Biochemist: The target is an anti-anti-sigma factor from Methanobacterium: MKITEKIDDNICKLFLDGKLHAYHSIELEKCVNRVIHSGCTCLLLNFKGVDYISSSGLRVVLSSLKQLKKSGGKMVLSNLHPYVMEVFEISGFKQIFEIYGSEEEALKSFEV

The starting minibinder is: PSFEAFFILYAIAFLLSSSKGKKKKKHSKKLLEELDRAFEPFFDELIEARRREDGSGGRSLSDFFKSASDDPELQDPFRAFVEAYEALMRN

The two are predicted to dock like this:
């Protein structure tokens, strides 16, 4: 899995590409830690390139939300593939995360 | 109680685990780790069952959950997950 970062002031975008499961989830966790320590208060996880997520992947996304909440920040998700969205629906985690169909919609959520 | 309800309860427990005192935090961390170990096999097996069903024509998630609650291959993982959650909540 590859993670691309784009940081603009306090807004950080992470573009995830590949499969989000046990081993690759460690990379996401490290990346989230790094951007929080660099001053990120608004985190977007863009799932456009994610074609698979496991239970371990779900836990890392949940851990990322926990870290943002502890620092007083906000995390949103965007561009979930239908199969990935179904995993969030089955888990009920769709109710826990702010999920948007597009990056543009997700970024607007930070303007409030 | 539905599978979804327990998954949501799991997520809430995970999000709140660090709000307790140091002694309780240490005990709750161990129980949460046990819950994580029970969650993974249950959830991954449930997702695989759903994907097999999608190949033969999808049902609503509500209908899927009803049939999955009676699936013998899901009973032991589900029981282990529920027991781990209950152990966390009792402590």
């Amino acid at each position: 899995m590859k993670i691309t970062e784009k940081i603009d002031d306090n807004i950080c975008k992470l573009f995830l590409d590949g499969k989000l499961h046990a081993y690759h989830s460690i990379e996401l966790e490290k990346c989230v830690n790094r951007v929080i320590h660099s001053g990120c208060t608004c985190l977007l996880l863009n799932f456009k390139g994610v074609d698979y997520i496991s239970s371990s992947g779900l836990r890392v996304v949940l851990s990322s939300l926990k870290q943002l909440k502890k620092s007083g920040g906000k995390m949103v998700l965007s561009n979930l593939h239908p199969y990935v969205m179904e995993v969030f629906e089955i888990s009920g985690f769709k109710q826990i995360f702010e999920i948007y169909g597009s990056e543009e919609e997700a970024l607007k959520s930070f303007e409030v | 109680p539905s599978f979804e309800a327990f998954f949501i309860l799991y997520a809430i427990a995970f999000l709140l685990s660090s709000s307790k005192g140091k002694k309780k935090k240490k005990h709750s961390k161990k129980l949460l780790e046990e819950l994580d170990r029970a969650f993974e096999p249950f959830f991954d097996e449930l997702i695989e069952a759903r994907r097999r069903e999608d190949g033969s024509g999808g049902r609503s998630l509500s209908d899927f959950f009803k049939s999955a609650s009676d699936d013998p291959e899901l009973q032991d993982p589900f029981r282990a997950f529920v027991e781990a959650y209950e152990a966390l909540m009792r402590n």

Where do they meet?

Structural biologist: The binder's first helix lies against target Leu62, Lys66, Gly92 and Phe93. Its second crosses target Ser55, Arg59, Glu86, Val87 and Ile90, and its third also reaches Ile90. All structures and outcomes here are computed, so experiments might disagree.

Biochemist: With the start as our reference, do you estimate that D54K+G55R+S62P strengthens, weakens or preserves binding?

Structural biologist: Strengthens, by this estimate, so it becomes the reference. Binder Asp54 sits near the like-charged target Glu86, while Lys54 forms a salt bridge with it. Relieving that repulsion plausibly helps, though the other edits, which make no lasting contact, could contribute.

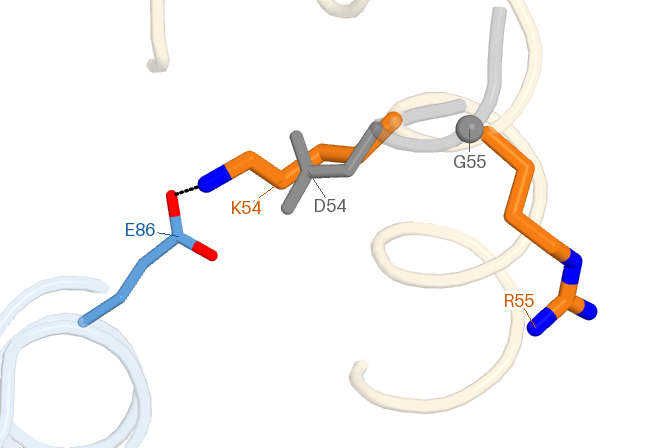
D54K and G55R near target Glu86, with old side chains gray, new ones orange and target residues blue. Dashes in these pictures mark polar contacts in a single prediction; the description keeps to bonds found in a majority of the models.

Biochemist: Does F14Y+D44E leave predicted binding unchanged?

Structural biologist: No, it goes down. Binder Tyr14 keeps target Leu62 and Ser63 but loses the backbone hydrogen bond to Lys66. The longer binder Glu44 gives up Asp44's hydrogen bonds to target Ser55. Either loss could matter.

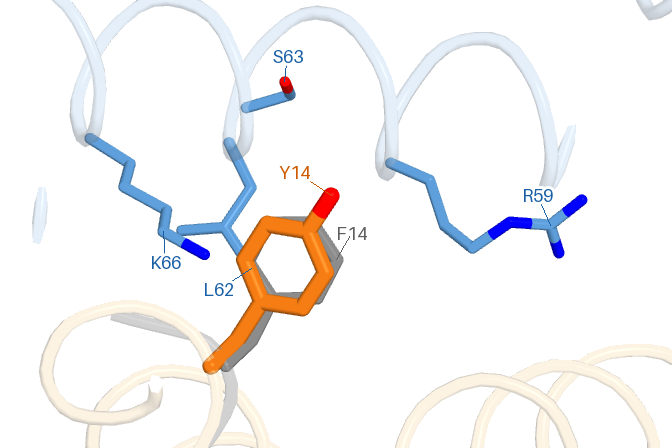
F14Y beside target Arg59, Leu62, Ser63 and Lys66.

Biochemist: Were the binder to carry F65K, how would it fare?

Structural biologist: Likely far worse than the reference, with no reliable placement on the target. Binder Phe65, in the third helix, rests against target Ile90, and a charged lysine probably suits that greasy spot poorly.

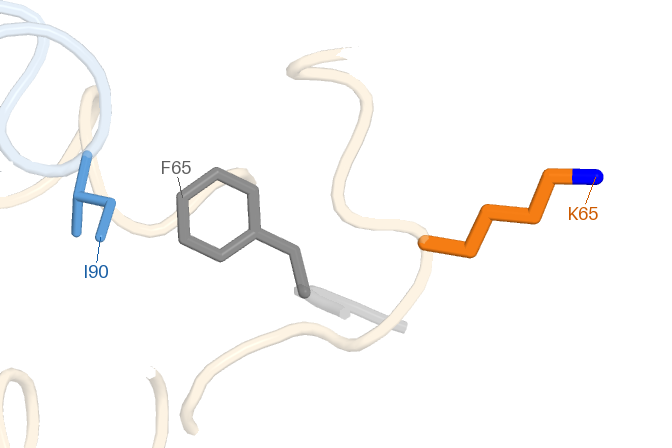
F65K overlaid on the earlier pose, near target Ile90.

Biochemist: I need a binder at least as good as the reference. Does I8V+L15M+D44A clear that bar?

Structural biologist: No, it is predicted to fall short, and the pose shifts. Binder Val8 loses target Gly92, Met15 only grazes Lys66 where Leu15 also met Leu62 and Leu65, and Ala44 cannot supply the hydrogen bonds to Ser55. The blame may be shared.

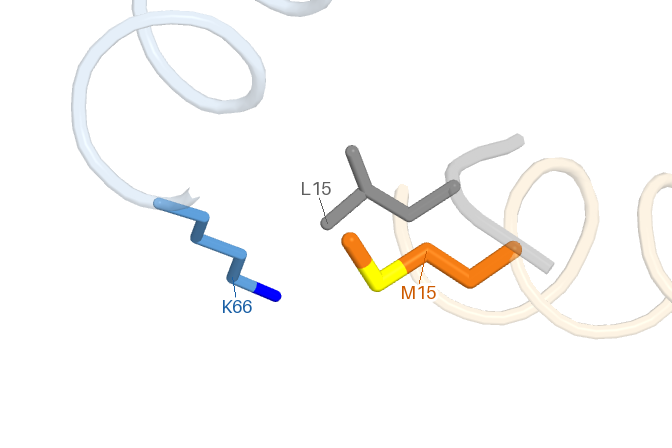
L15M near target Lys66, with the old binder overlaid on the new pose.

Biochemist: Good or bad for binding: F7H+Y10D+R50N?

Structural biologist: Very bad, by prediction, and the docking is too uncertain to read. In the reference, binder Phe7 touches target Ser91, Tyr10 meets Arg59 and Phe93, and Arg50 pairs with Glu86. Smaller polar replacements probably sacrifice both packing and that salt bridge.

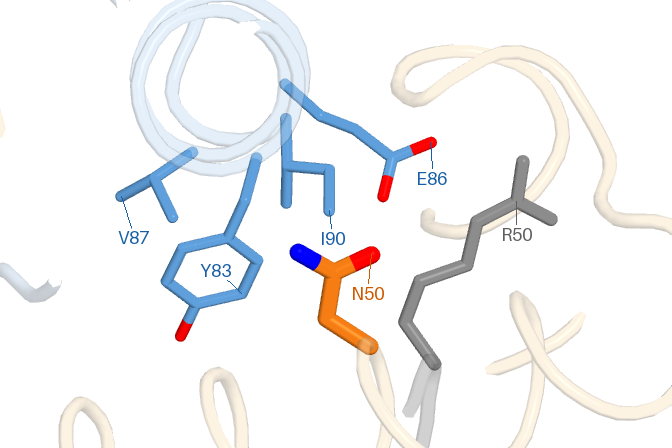
R50N overlaid on the earlier pose, near target Tyr83, Glu86, Val87 and Ile90.

Biochemist: Choose a label for F7Y+F14H+D36E: beneficial, detrimental or neutral.

Structural biologist: Strongly detrimental in the model, with no trustworthy pose. Binder Tyr7 adds a hydroxyl, His14 brings polarity to a position facing target Leu62, and Glu36 lengthens the acid that paired with target Arg59. Their effects cannot be separated.

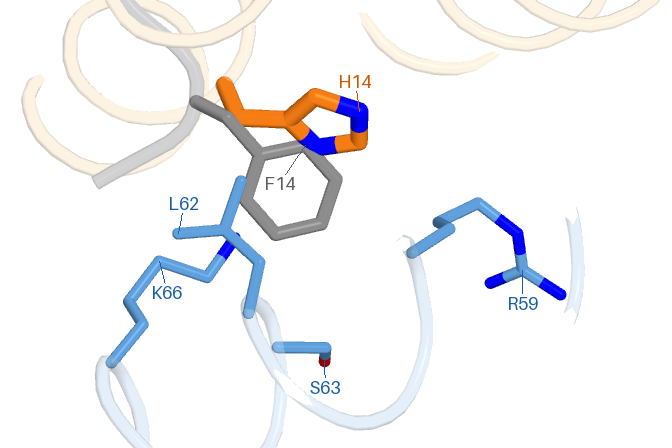
F14H beside target Arg59, Leu62, Ser63 and Lys66.

Biochemist: What is your estimate for Y10E+D44V?

Structural biologist: It weakens binding greatly, by this estimate, leaving the placement unresolved. Binder Glu10 puts a charge where a ring met target Phe93, and Val44 has no side-chain oxygen for target Ser55. Both seem poor matches.

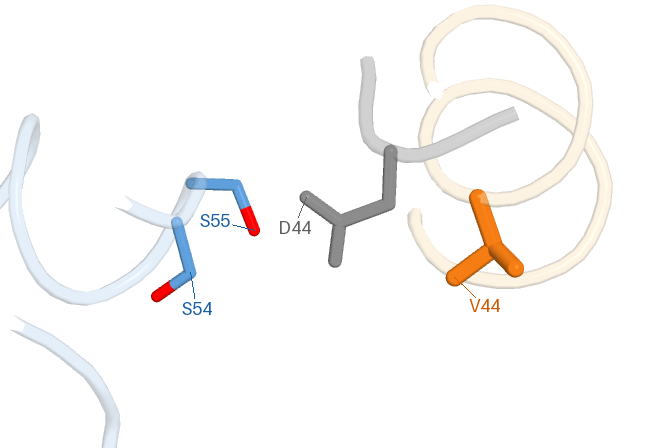
D44V overlaid on the earlier pose, near target Ser54 and Ser55.

Biochemist: Is binding unchanged with F39I?

Structural biologist: No, predicted binding drops sharply, and no dependable pose emerges. Binder Phe39 lies against target Ser55 and Arg59. Isoleucine is also hydrophobic, so the ring's shape or reach probably matters.

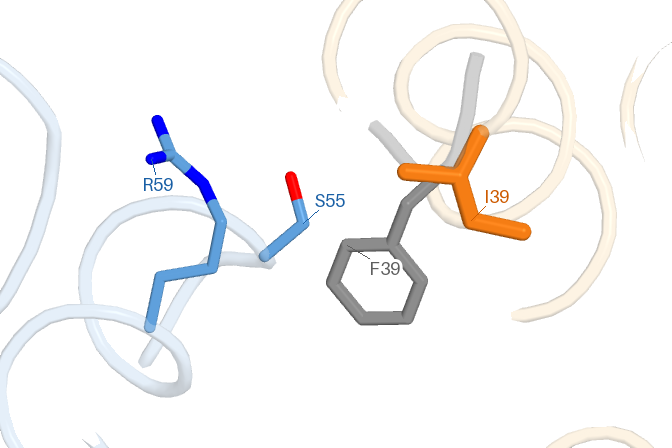
F39I overlaid on the earlier pose, near target Ser55 and Arg59.

Biochemist: How would a binder carrying F43W fare?

Structural biologist: Likely far worse than the reference. Like Phe43, binder Trp43 meets target Ser55, Leu58, Val87 and Ser91. But binder Glu40 loses its hydrogen bond to target Ser56, and Asp44 its bond to the Ser55 backbone. The larger ring may nudge them away.

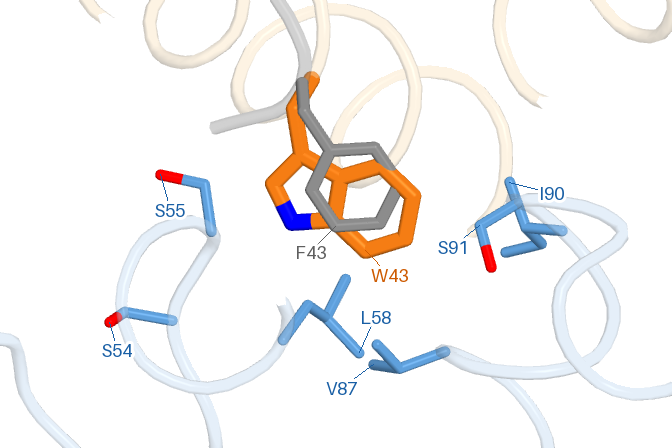
F43W among target Ser55, Leu58, Val87, Ile90 and Ser91.

Biochemist: Does A11V at least match the reference?

Structural biologist: No, it is predicted to fall far short. Binder residue 11 still touches target Leu62 and Phe93, but binder Glu4 parts from target Gly92 and Gln95, and Tyr10 from Arg59. I infer that the space is too tight for branching.

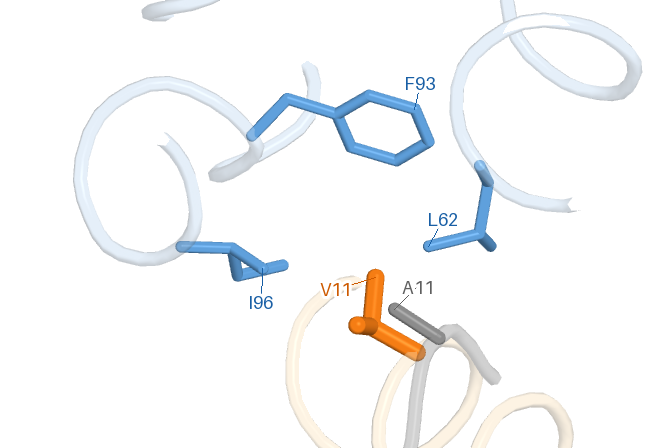
A11V against target Leu62, Phe93 and Ile96.

Biochemist: Is Y10F good or bad?

Structural biologist: Very bad, the model says. Without the hydroxyl, binder residue 10 leaves target Arg59 and only brushes Phe93, while binder Phe14, Phe39 and Glu40 also lose contacts. Tyrosine may help seat both helices, though no hydrogen bond from it explains this.

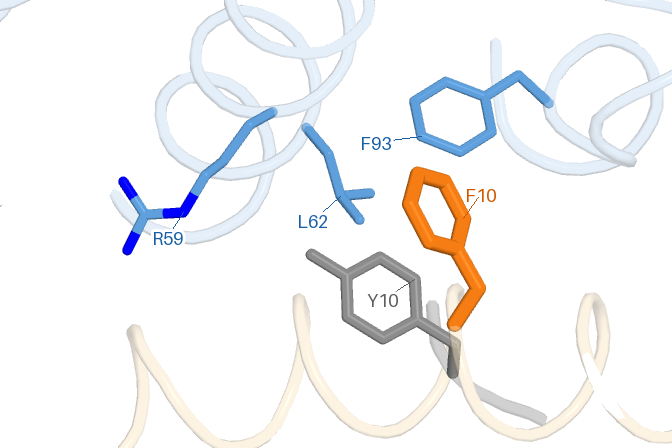
Y10F near target Arg59, Leu62 and Phe93.

Biochemist: Which label fits Y10N+R51Y+L61G?

Structural biologist: Strongly detrimental, as predicted, without a credible docking. The edits remove binder Tyr10's ring, Arg51 with its hydrogen bond to target Tyr83, and the Leu61 side chain lying against target Glu89 and Ile90. Losing Tyr10 might suffice.

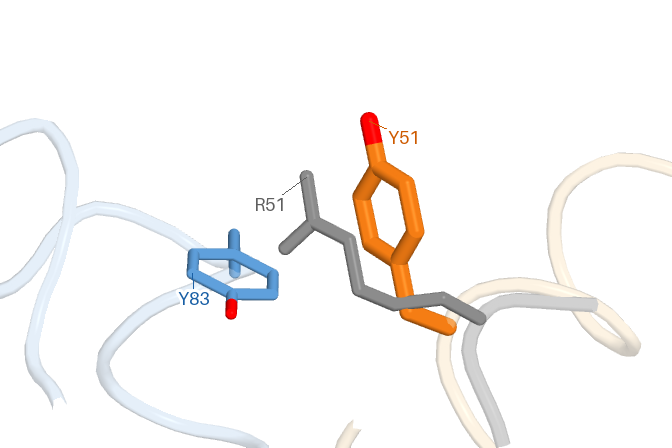
R51Y overlaid on the earlier pose, near target Tyr83.

Biochemist: Does F14V+L16S strengthen, weaken or preserve binding?

Structural biologist: Strengthens, by this estimate, and it is the new reference. Binder Val14 keeps target Leu62 and the backbone bond to Lys66, while Ser16, like the leucine, makes no steady contact. Binder Ala11 gains target Ile96, though Tyr10 and Phe39 lose Arg59. A smaller hydrophobe may let the helix settle, but neither edit is isolated.

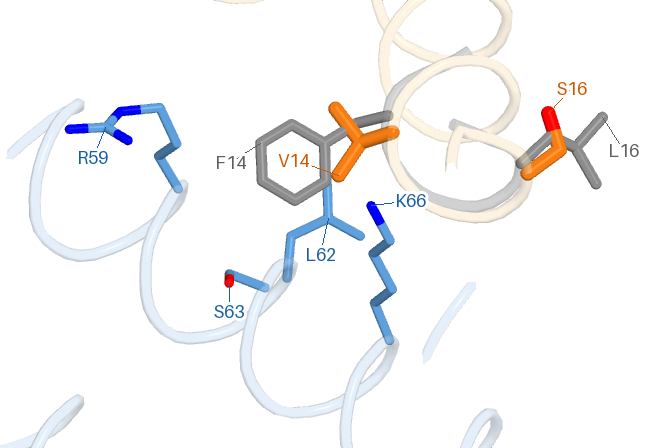
F14V and L16S, with target Arg59, Leu62, Ser63 and Lys66.

Biochemist: Does S18Y+F39V leave binding as it is?

Structural biologist: No, computed binding falls steeply, and the pose is uncertain. Binder Tyr18 adds bulk where serine had no lasting contact, and Val39 removes the ring from target Ser55. The latter echoes F39I, making it my suspect.

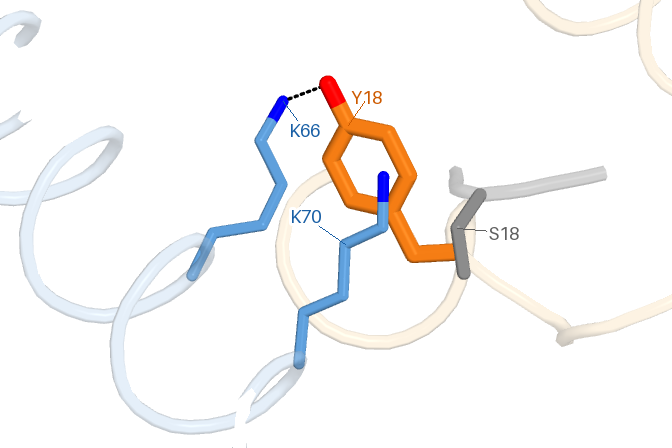
S18Y near target Lys66 and Lys70.

Biochemist: How would F3I+F7L+K54L compare?

Structural biologist: Likely on par with the reference, which stays. Binder residue 3 remains off the interface, Leu7 keeps target Ser91, and Leu54 gives up the salt bridge to target Glu86. Perhaps avoiding an acid there matters more than pairing charges, unless the edits offset each other.

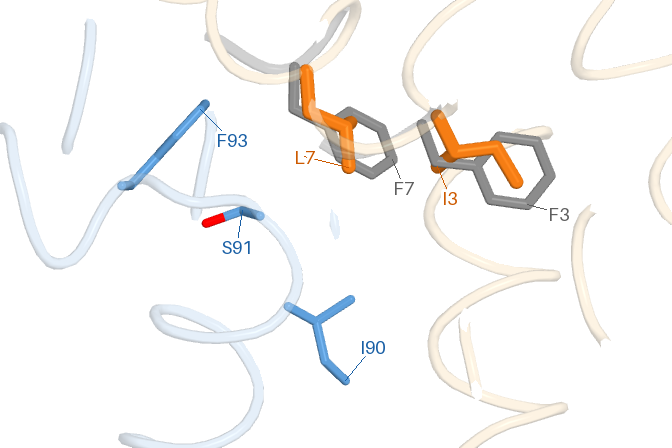
F7L and F3I, with target Ile90, Ser91 and Phe93.

Biochemist: Is F7T at least as good as the reference?

Structural biologist: Yes, it is predicted to surpass it, and takes its place. Binder Thr7 still touches target Ser91 and adds a hydrogen bond to its backbone, which phenylalanine's ring cannot offer. That plausibly explains the gain. Binder Tyr10 and Phe39 also regain target Arg59.

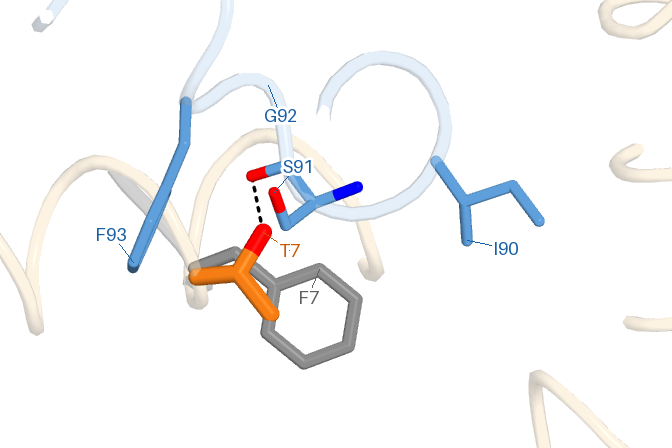
F7T beside target Ile90, Ser91, Gly92 and Phe93.

Biochemist: Good or bad: E4K+E40V+I47L?

Structural biologist: Good, by prediction, so it is carried forward. Binder Lys4 stays against target Gly92, and Leu47 rests on Val87, which isoleucine only skimmed. Binder Val40 trades bonds to target Ser56 and Arg59 for a backbone hydrogen bond to Ser55. Several other contacts disappear, so the gain is not clearly explained.

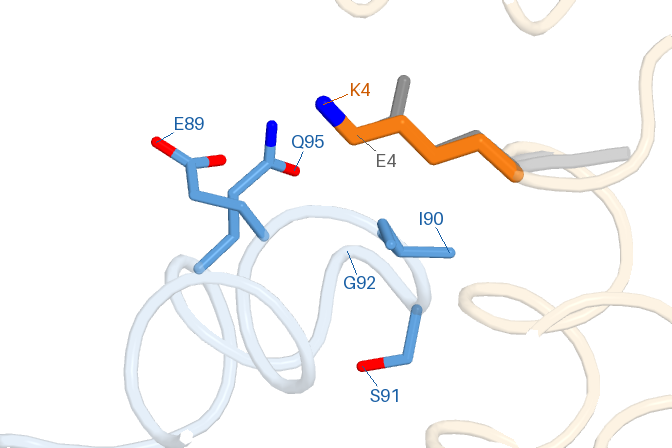
E4K near target Glu89, Ile90, Gly92 and Gln95.

Biochemist: And your label for F39K+V40A+L47I?

Structural biologist: Strongly detrimental in the prediction, with no convincing pose. Binder Lys39 replaces the ring at target Ser55 with a charge, Ala40 trims its neighbour, and Ile47 undoes the leucine at target Val87. Losing Phe39 is again my suspect.

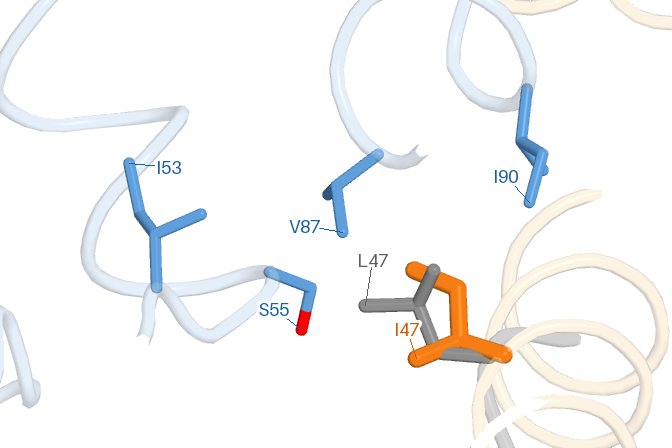
L47I overlaid on the earlier pose, near target Ile53, Ser55, Val87 and Ile90.

Biochemist: Which design is best overall?

Structural biologist: The one combining D54K+G55R+S62P, F14V+L16S, F7T and E4K+E40V+I47L. It is predicted to bind far better than the start, with a confidently modelled interface: PSFKAFTILYAIAVLSSSSKGKKKKKHSKKLLEELDRAFVPFFDELLEARRREKRSGGRSLPDFFKSASDDPELQDPFRAFVEAYEALMRN

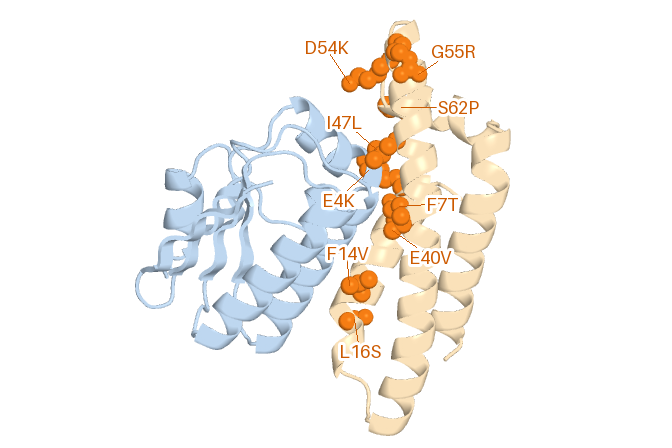
The final complex, target pale blue and binder pale orange, with side chains that differ from the start as orange spheres.

Biochemist: So what does this target want?

Structural biologist: The predictions favor closely fitted hydrophobes. Binder Tyr10, a small Ala11, Val14 and Leu15 cover the patch around target Leu62 and Phe93. Phe39 and Phe43 sit by target Ser55, Leu47 meets Val87, and Leu61 and Phe65 cover Ile90.

They also favor well-placed polar partners: binder Thr7 for the target Ser91 backbone, Asp44 for Ser55, and Arg50 with a non-acidic residue 54 for Glu86. Support for several of these choices comes only from combined edits. Avoid replacing binder Tyr10 or Phe39, enlarging Ala11 or Phe43, or putting a charge at binder position 65.